# Mutating a minibinder against a Lactococcus HAD-IA family hydrolase

The target is a HAD-IA family hydrolase from an unclassified Lactococcus: MKKTLLFDMDGTLIESHVGILNSLKYMFEQLKLPVPPDFELMRFVGPPLEQSLEEGYQMRGQALENAVALFRSHYREVGIYQNHLYEGIPTLLKNLKALDYRLYVATSKPTLAATEIAKRLDIAPYFTEIVGSSPLHKTKADVIGAILAAENRADCLMIGDTKFDILGANAQKLDSIGVLYGYGNQAELLAAGATKIASKVTDLLNVIESDKG

The starting design is a 72-residue minibinder: SFREKFEGMSFEELIEELKELAKETKKQVHRRAFLELAKKAAEASDPAEKEEYRKLIIETLTFFREEQEAAQ

This is the structural model for those sequences.
């Protein structure tokens, strides 16, 4: 049974898209670019911001750096407060700690932002470490790999809501649980190779402890 | 800017800056990553490899020093 759990943040622990979308809208406005509709902006929730801007908007070099800086300035002042825990998360984390699980956050969000949110929402103490993106850890696979330097891979399980979480886990040879209450969907998670699926926060403990895929 | 400061440093100076950042860093994942990068950069002998480490060190130092400044 796996006793070390790696949680994604956006779409898994917190409902956070409002703050992300508002900061993206600010970024596009400041760059004097047309602001995409919300459904296109939702594609930024999950993967690293830099990756989405490079792949979706072909931003490189100084243009990429400027865009990221604009997003982060607004996120730091405004967007970082526009989120909340999914219902049931505090109870889940409390129960997992009572069962001697070791918990990590593995997020595409920069570590500082993730840490500040976790402190404000009173969940930071449950986690051995909160690990986010940086130049050294640009992908979800990199973030997971950084955690694995301190943990036994065979005891680790990734929990996330989008295909990026599942693909990151696969690259690091971890089993995964795809959750359906976040920003991805079941077809996407299964196609990416999720080991198990959990429909609701209240199902997670049972799925975590299940031997069935 | 931090980037301009670091771009003006020698390779050896950049390695020492990264070790100094590691001493200041409380998060073990980051501290471990900085020290591993510094070690690999110091051991590099191929000029192309050294240039890749130089770029990554500058990017890393810039990012984390800006994060530290913003957090204050």
């Amino acid at each position: 049974m796996k006793k070390t759990l790696l949680f994604d943040m956006d779409g898994t622990l917190i409902e956070s898209h409002v703050g992300i979308l508002n900061s993206l809208k600010y970024m596009f406005e400041q760059l004097k670019l047309p602001v995409p509709p919300d459904f296109e902006l939702m594609r930024f929730v999950g993967p690293p911001l830099e990756q989405s801007l490079e792949e979706g908007y072909q931003m490189r070099g100084q243009a990429l750096e400027n865009a990221v800086a604009l997003f982060r300035s607004h996120y730091r002042e405004v967007g970082i407060y526009q989120n909340h825990l999914y219902e049931g998360i505090p109870t889940l984390l409390k129960n997992l700690k009572a069962l001697d699980y070791r918990l990590y956050v593995a997020t595409s969000k920069p570590t500082l932002a993730a840490t500040e949110i976790a402190k404000r929402l009173d969940i930071a103490p449950y986690f051995t470490e909160i690990v986010g993106s940086s130049p050294l850890h640009k992908t979800k696979a990199d973030v997971i790999g950084a955690i694995l330097a301190a943990e036994n891979r065979a005891d680790c399980l990734m929990i996330g809501d989008t295909k990026f979480d599942i693909l990151g886990a696969n690259a690091q040879k971890l089993d995964s649980i795809g959750v359906l209450y976040g920003y991805g969907n079941q077809a996407e998670l299964l196609a990416a190779g999720a080991t198990k699926i959990a429909s609701k926060v209240t199902d997670l403990l049972n799925v975590i402890e299940s031997d069935k895929g | 800017s931090f980037r301009e400061k670091f771009e003006g440093m020698s390779f050896e100076e950049l390695i020492e800056e990264l070790k100094e950042l590691a001493k200041e860093t409380k998060k073990q994942v980051h501290r471990r990553a900085f020290l591993e990068l510094a070690k690999k950069a110091a051991e590099a002998s191929d000029p192309a490899e050294k240039e890749e480490y130089r770029k990554l060190i500058i990017e890393t130092l810039t990012f984390f020093r800006e994060e530290q400044e913003a957090a204050q």

The site centres on a target strand, Glu129 to Val131, and the following loop, which carries Ser134, Pro135, Leu136 and His137. Target helices add Thr111 and Leu112, and a mostly apolar patch from Ala146 to Ala150.

The binder's third helix meets the strand, with Gln28 and Val29 making backbone hydrogen bonds to target Glu129. Binder Phe34 joins Leu56, Glu59, Thr60, Phe63 and Phe64 of the fourth helix in covering the loop.

All structures are predicted, and all outcomes are computed from their interfaces rather than measured. Each trial mutates the parent, meaning the best binder design so far.

## Trial 1

Q28H/F34Y/E59N ranks about level with the parent, which stays. His28 keeps the backbone hydrogen bond to target Glu129, and Tyr34 lies against target Leu136 as phenylalanine did. Asn59 still meets target Pro135 but, being neutral, loses the salt bridge to target Lys138. That charge pair appears dispensable.

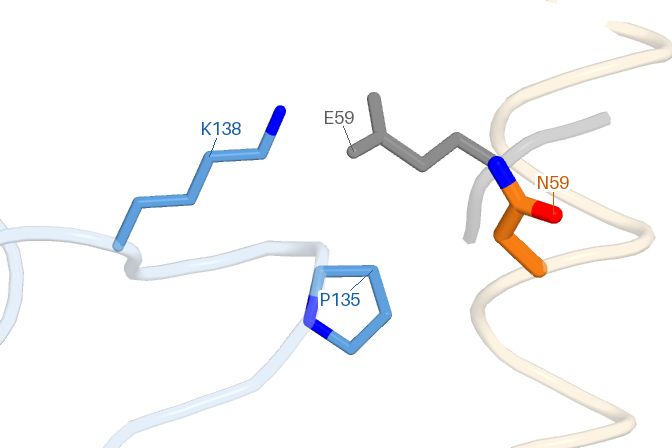
E59N beside target Pro135 and Lys138, with the old side chain gray, the new one orange and target residues blue. Only one of the repeated predictions is pictured each time, with dashes for its possible hydrogen bonds; the text counts only contacts that most of the models share.

## Trial 2

V29M/L56M comes out far behind in the prediction. In the parent, Val29 nestles among target Glu129, Val131 and Ala146, while Leu56 rests on target Leu136. The variant cannot be placed reliably. Long, flexible methionines may fit poorly where branched side chains sat, though either mutation could be responsible.

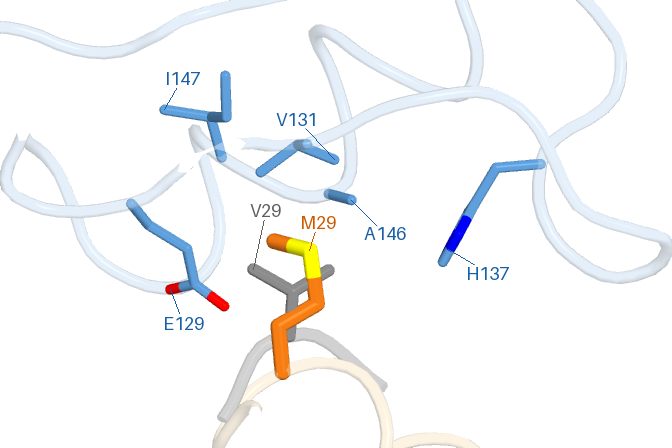
V29M with target Glu129, Val131, His137, Ala146 and Ile147.

## Trial 3

R3E/Q28F/F64H is predicted to be tolerated, with no real change in rank, and is not carried forward. Position 3, in the first helix, is essentially outside the interface. Phe28 keeps the backbone bond to target Glu129 and reaches Ala150, while His64 only grazes target Ser134, where phenylalanine packed. A main-chain bond would explain why position 28 accepts such different side chains.

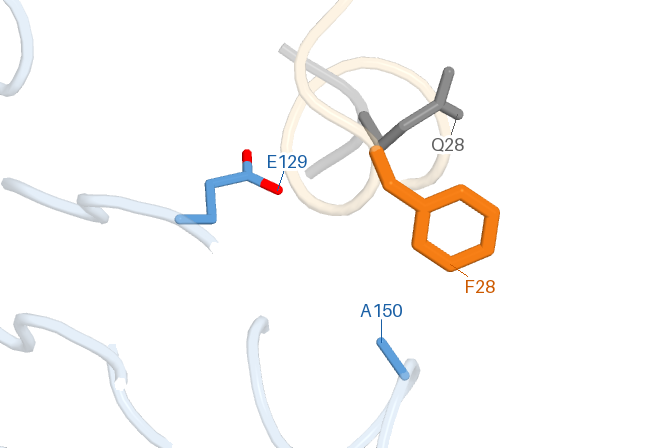
Q28F with target Glu129 and Ala150.

## Trial 4

R32M/F63Y ranks far higher and becomes the parent. Met32 gives up arginine's hydrogen bond to the backbone of target Ala146 and lies across Ala149 and Ala150, a reasonable surface for an apolar chain. Tyr63 retains the ring's packing against target Ser134 and Pro135. Binder Lys27 moves from target Thr111 to Glu129 and bonds to the Thr128 backbone, binder Gln28 reaches target Ala150, and the salt bridge from binder Glu59 disappears. The gain cannot be assigned to either mutation alone.

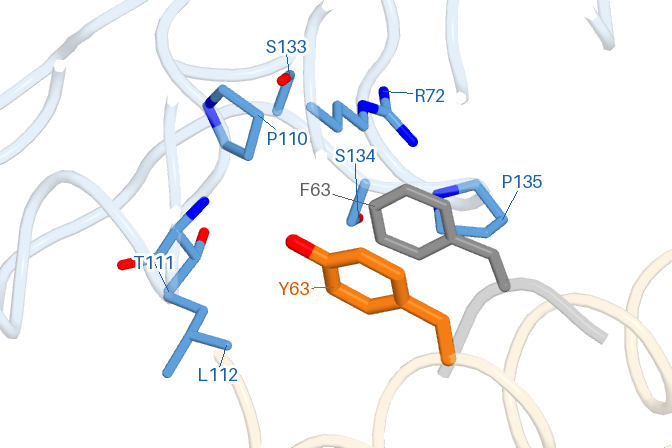
F63Y with target Arg72, Pro110, Thr111, Leu112, Ser133, Ser134 and Pro135.

## Trial 5

K27F/E67A leaves the ranking about unchanged, so the parent is kept. Phe27, in the loop before the third helix, stays against target Glu129 but loses the hydrogen bond to Thr128. Ala67, in the fourth helix, still touches target Leu112. Neither original charge seems essential.

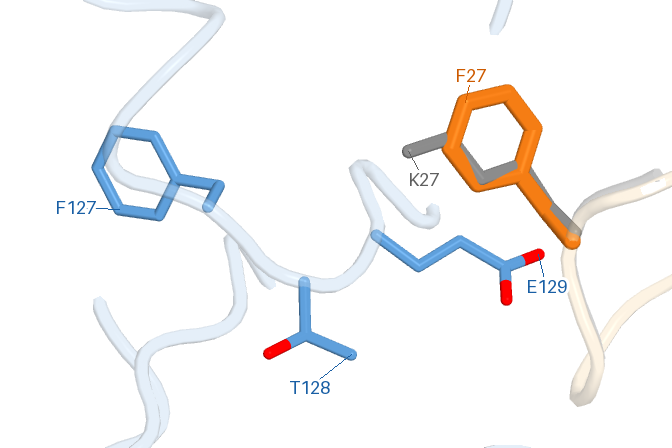
K27F with target Phe127, Thr128 and Glu129.

## Trial 6

A33Q/F34I is predicted to be severely damaging. In the parent, Ala33 just brushes target Leu136 and His137, and Phe34 covers that same leucine. With no dependable model of the new complex, one can only suggest that glutamine crowds the loop or that isoleucine fails to replace the broad ring.

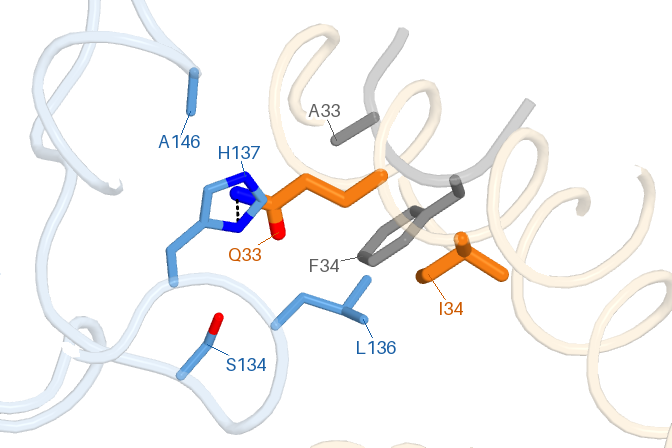
A33Q/F34I with target Ser134, Leu136, His137 and Ala146.

## Trial 7

With Y63E/F64Y, the design ranks far lower. The parent's two rings lie against target Ser134, with Tyr63 also covering target Pro135, whereas the variant's placement is uncertain. Aromatic faces pack well on proline, so trading one for a carboxylate is a plausible cost, although the added hydroxyl at 64 may matter too.

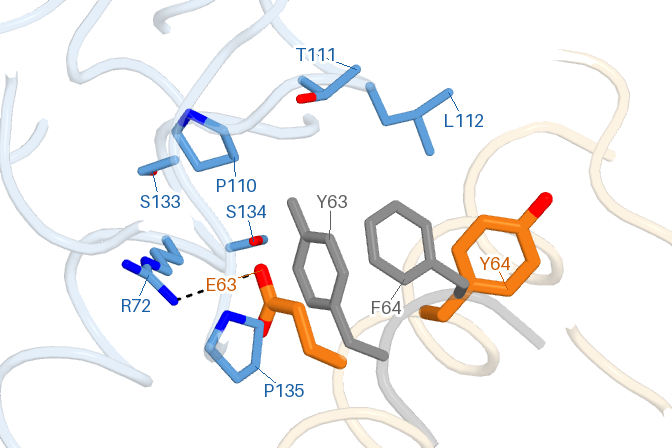
Y63E/F64Y with target Arg72, Pro110, Thr111, Leu112, Ser133, Ser134 and Pro135.

## Trial 8

H30Y/E67M comes out ahead in the prediction and is carried forward. Tyr30 keeps histidine's packing on target Thr111 and Val131 and its backbone bond to Glu129. It loses the side-chain bond to Glu129, but reaches His137 and hydrogen-bonds to Thr111 and the Gly132 backbone. The longer, hydroxyl-tipped ring seems well suited to spanning helix, strand and loop.

Met67 may also contribute, since it covers target Thr111 as well as Leu112. Elsewhere, binder Tyr63 gains a bond to the backbone of target Leu112, and binder Lys27 loses its bond to target Thr128.

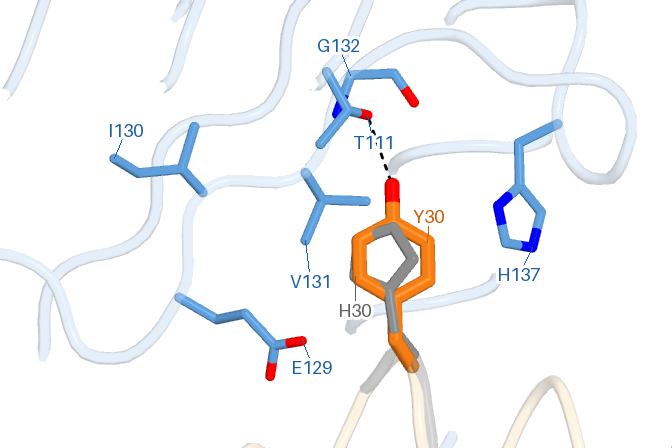
H30Y with target Thr111, Glu129, Ile130, Val131, Gly132 and His137.

## Trial 9

K27R/Y30R/Y63L falls far behind in the prediction. No trustworthy binding mode emerges. Lys27 only leaned on target Glu129, but the tyrosines supplied both ring packing and hydrogen bonds to target Thr111, Leu112 and Gly132. Removing them together is the likelier explanation.

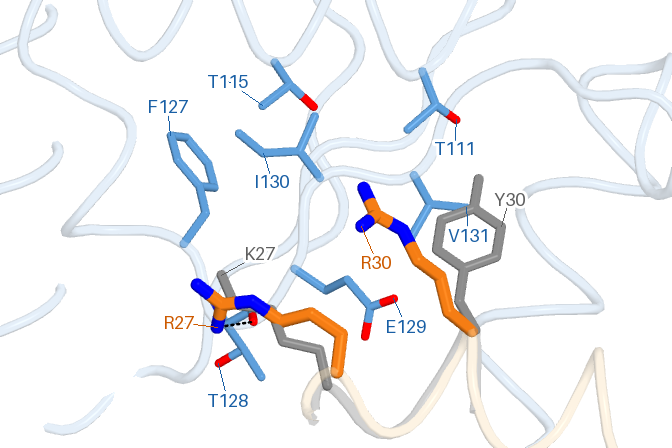
K27R/Y30R with target Thr111, Thr115 and Phe127 through Val131.

## Trial 10

L56E/A70E ranks much lower. In the parent, Leu56 sits against target Pro135, and Ala70 skims target Leu112 and Glu116. The variant finds no convincing position. Glutamate at 56 would put charge into an apolar contact, and at 70 it could repel target Glu116.

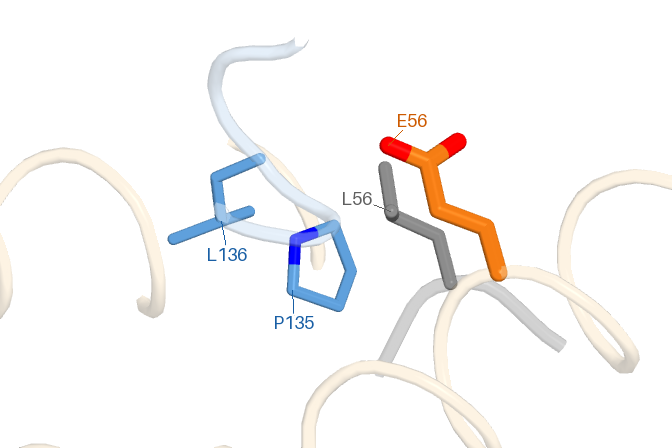
L56E with target Pro135 and Leu136.

## Trial 11

K27Y/A71K is predicted to be strongly damaging. Tyr27 rests on target Glu129 much as lysine did. Near the binder's C terminus, however, Lys71 brings a positive charge close to target Lys119, which alanine scarcely reached. Since phenylalanine was tolerated at 27, repulsion at 71 is the more natural suspect, though it is not tested alone.

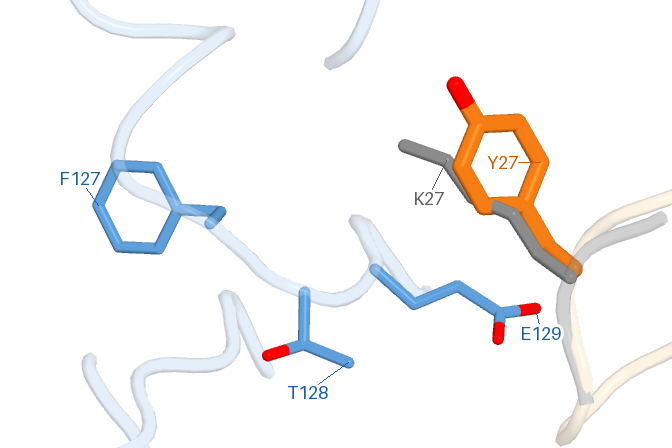
K27Y with target Phe127, Thr128 and Glu129.

## Trial 12

K27R/E59Y/F64S ranks far below the parent. The original residues contact target Glu129, Pro135 and Ser134, respectively, and the new contacts are too uncertain to read. Serine removes a ring that even the tolerated histidine preserved, while tyrosine at 59 may crowd the loop. A cost from Arg27 cannot be excluded.

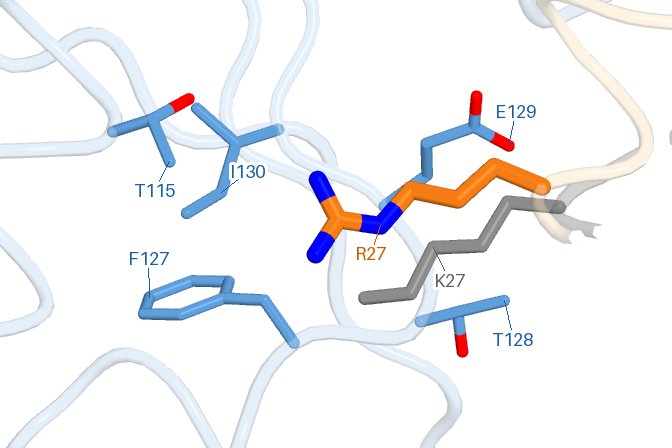
K27R, with the variant laid onto the parent's pose, beside target Thr115 and Phe127 through Ile130.

## Trial 13

For Q28I/V29I, the prediction is a steep drop in rank. Both positions lose their backbone bonds to target Glu129, Ile28 hardly reaches target Ala150, and Ile29 no longer touches target Val131. Binder Tyr30 also loses its Val131 contact and its bonds to target Glu129 and Gly132. Branching at 28 or extra bulk at 29 may prise this segment off the strand.

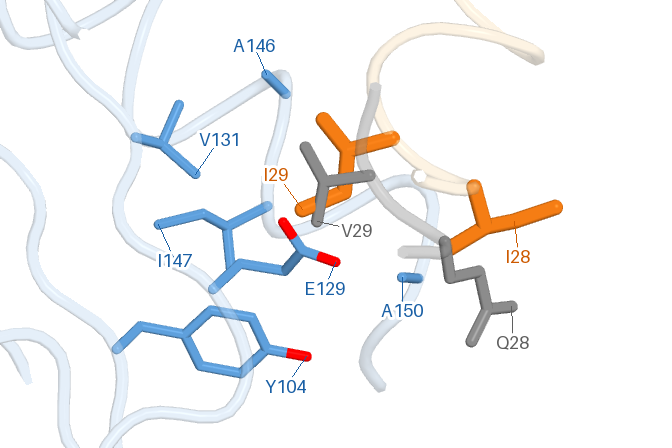
Q28I/V29I with target Tyr104, Glu129, Val131, Ala146, Ile147 and Ala150.

## Trial 14

K27G/Q28P/M32R is predicted to be advantageous and gives the new parent. Gly27 retains little contact. Pro28, which has no amide hydrogen, loses the backbone bond to target Glu129 and settles against Thr128, while binder Val29 gains target Tyr104. A flexible glycine followed by a proline may suit the entry into the third helix.

The restored Arg32 still covers target Ala149 and Ala150 and adds a bond to the Ala149 backbone. Methionine is evidently not required in this setting, but the three contributions cannot be separated.

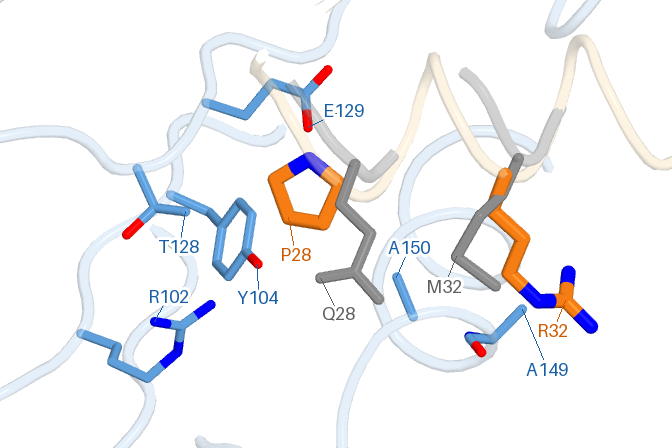
Q28P/M32R with target Arg102, Tyr104, Thr128, Glu129, Ala149 and Ala150.

## Trial 15

Y30N/L56Y comes out far behind in the prediction. Asn30 hydrogen-bonds to target Glu129 and the Ile130 backbone, but lacks tyrosine's packing and its bonds to Thr111 and Gly132. Tyr56 keeps target Pro135 and exchanges Leu136 for Ser134. The binder shifts, bringing its Leu37, Lys40 and Tyr53 onto the target loop as its Pro28, Val29 and Arg32 lose their newly gained contacts. The added loop contacts apparently do not compensate.

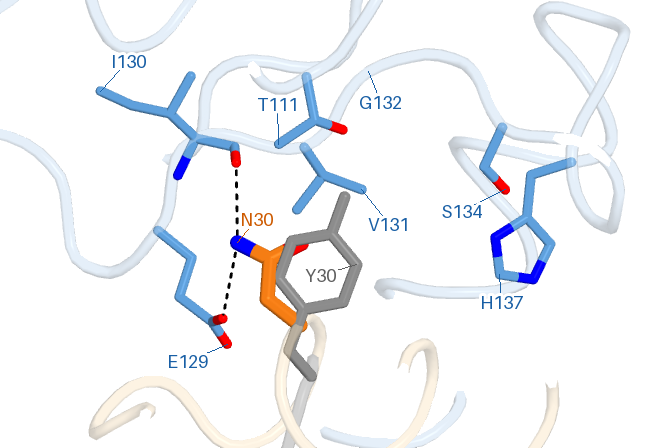
Y30N with target Thr111, Glu129 through Gly132, Ser134 and His137.

## Trial 16

L18I/Y30Q/Y63E ranks lower. Position 18, in the second helix, makes no consistent target contact in either form. Gln30 retains only the backbone bond to target Glu129, and Glu63 only the packing on target Pro135. Losing the tyrosines probably accounts for the decline, but the contacts do not explain why it is milder than in other trials that replace them.

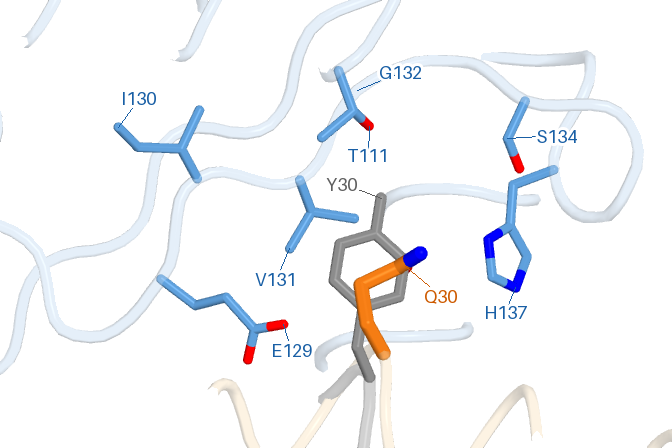
Y30Q with target Thr111, Glu129 through Gly132, Ser134 and His137.

## Trial 17

V29P/Y30S is predicted to be highly damaging. Pro29 remains against target Tyr104 and Ile147 and reaches Ala150, but loses Val131, Ala146 and the backbone bond to Glu129, which proline cannot donate. Ser30 bonds to target Glu129 yet seems too short for tyrosine's other partners. Either change could undermine the fit along the strand.

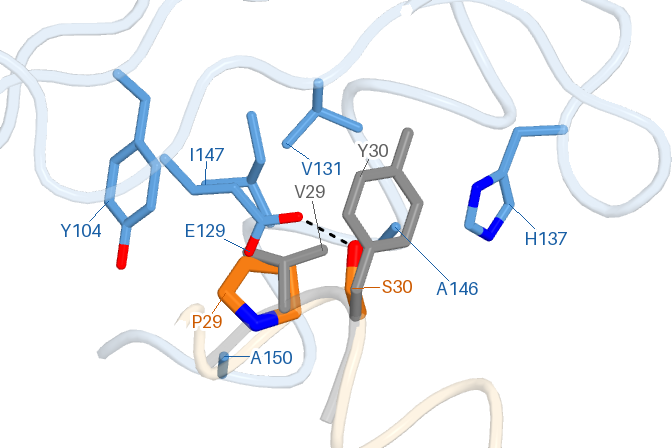
V29P/Y30S with target Tyr104, Glu129, Val131, His137, Ala146, Ile147 and Ala150.

## Trial 18

A33M/Y63L ranks far lower. Leu63 touches target Ser134 but loses Pro135 and the bonds to the Thr111 and Leu112 backbone. Met33 packs against target Leu136 and His137, while binder Tyr30 loses its own contact with that histidine. The larger residue at 33 may compete with Tyr30, adding to any cost at 63.

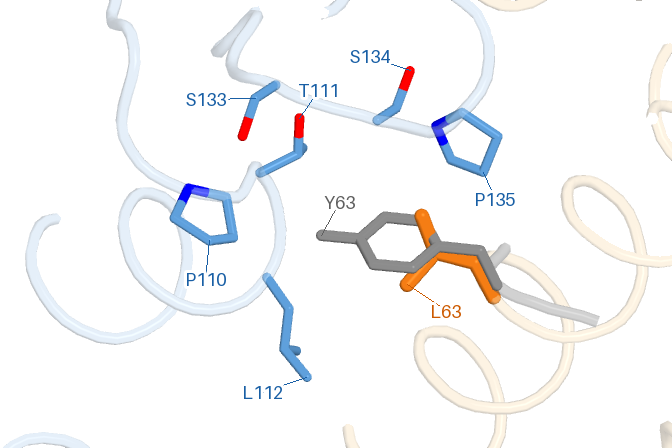
Y63L with target Pro110, Thr111, Leu112, Ser133, Ser134 and Pro135.

## The resulting design

The best design overall comes from trial 14: SFREKFEGMSFEELIEELKELAKETKGPVYRRAFLELAKKAAEASDPAEKEEYRKLIIETLTYFREMQEAAQ

It carries K27G/Q28P/H30Y/F63Y/E67M, with position 32 back at its original arginine. It ranks far above the start, and its interface is predicted with confidence.

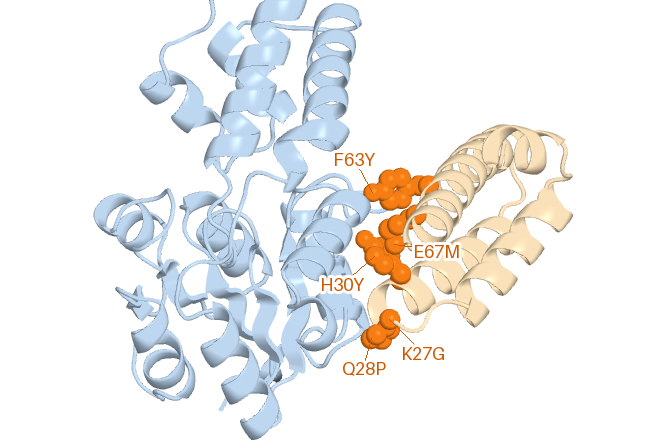
The final complex, with the target pale blue, the binder pale orange and side chains that differ from the start as orange spheres.

## What this target wants from a binder

Because mutations always come in groups, preferences at single positions are inferences. Along the strand, the predictions favor a compact valine at binder position 29 and a tyrosine at 30, both making backbone bonds to target Glu129. The valine fits among target Tyr104, Val131, Ala146 and Ile147, while the tyrosine combines ring packing with bonds to target Thr111 and Gly132. Position 32 suits a long chain, arginine or methionine, across target Ala149 and Ala150. Positions 27 and 28 allow more variety, with glycine and proline in the best design.

Around the target loop, the predictions favor tyrosine at binder position 63, covering target Ser134 and Pro135 and bonding to the Thr111 and Leu112 backbone. Rings at binder positions 34 and 64, leucine at 56 and methionine at 67 complete the packing, and a salt bridge from 59 appears optional.

The predictions argue against lengthening residue 29 or making it proline, enlarging Ala33, and replacing the interface rings with non-aromatic side chains. They also disfavor charge at 56, and like charges facing target Glu116 or Lys119.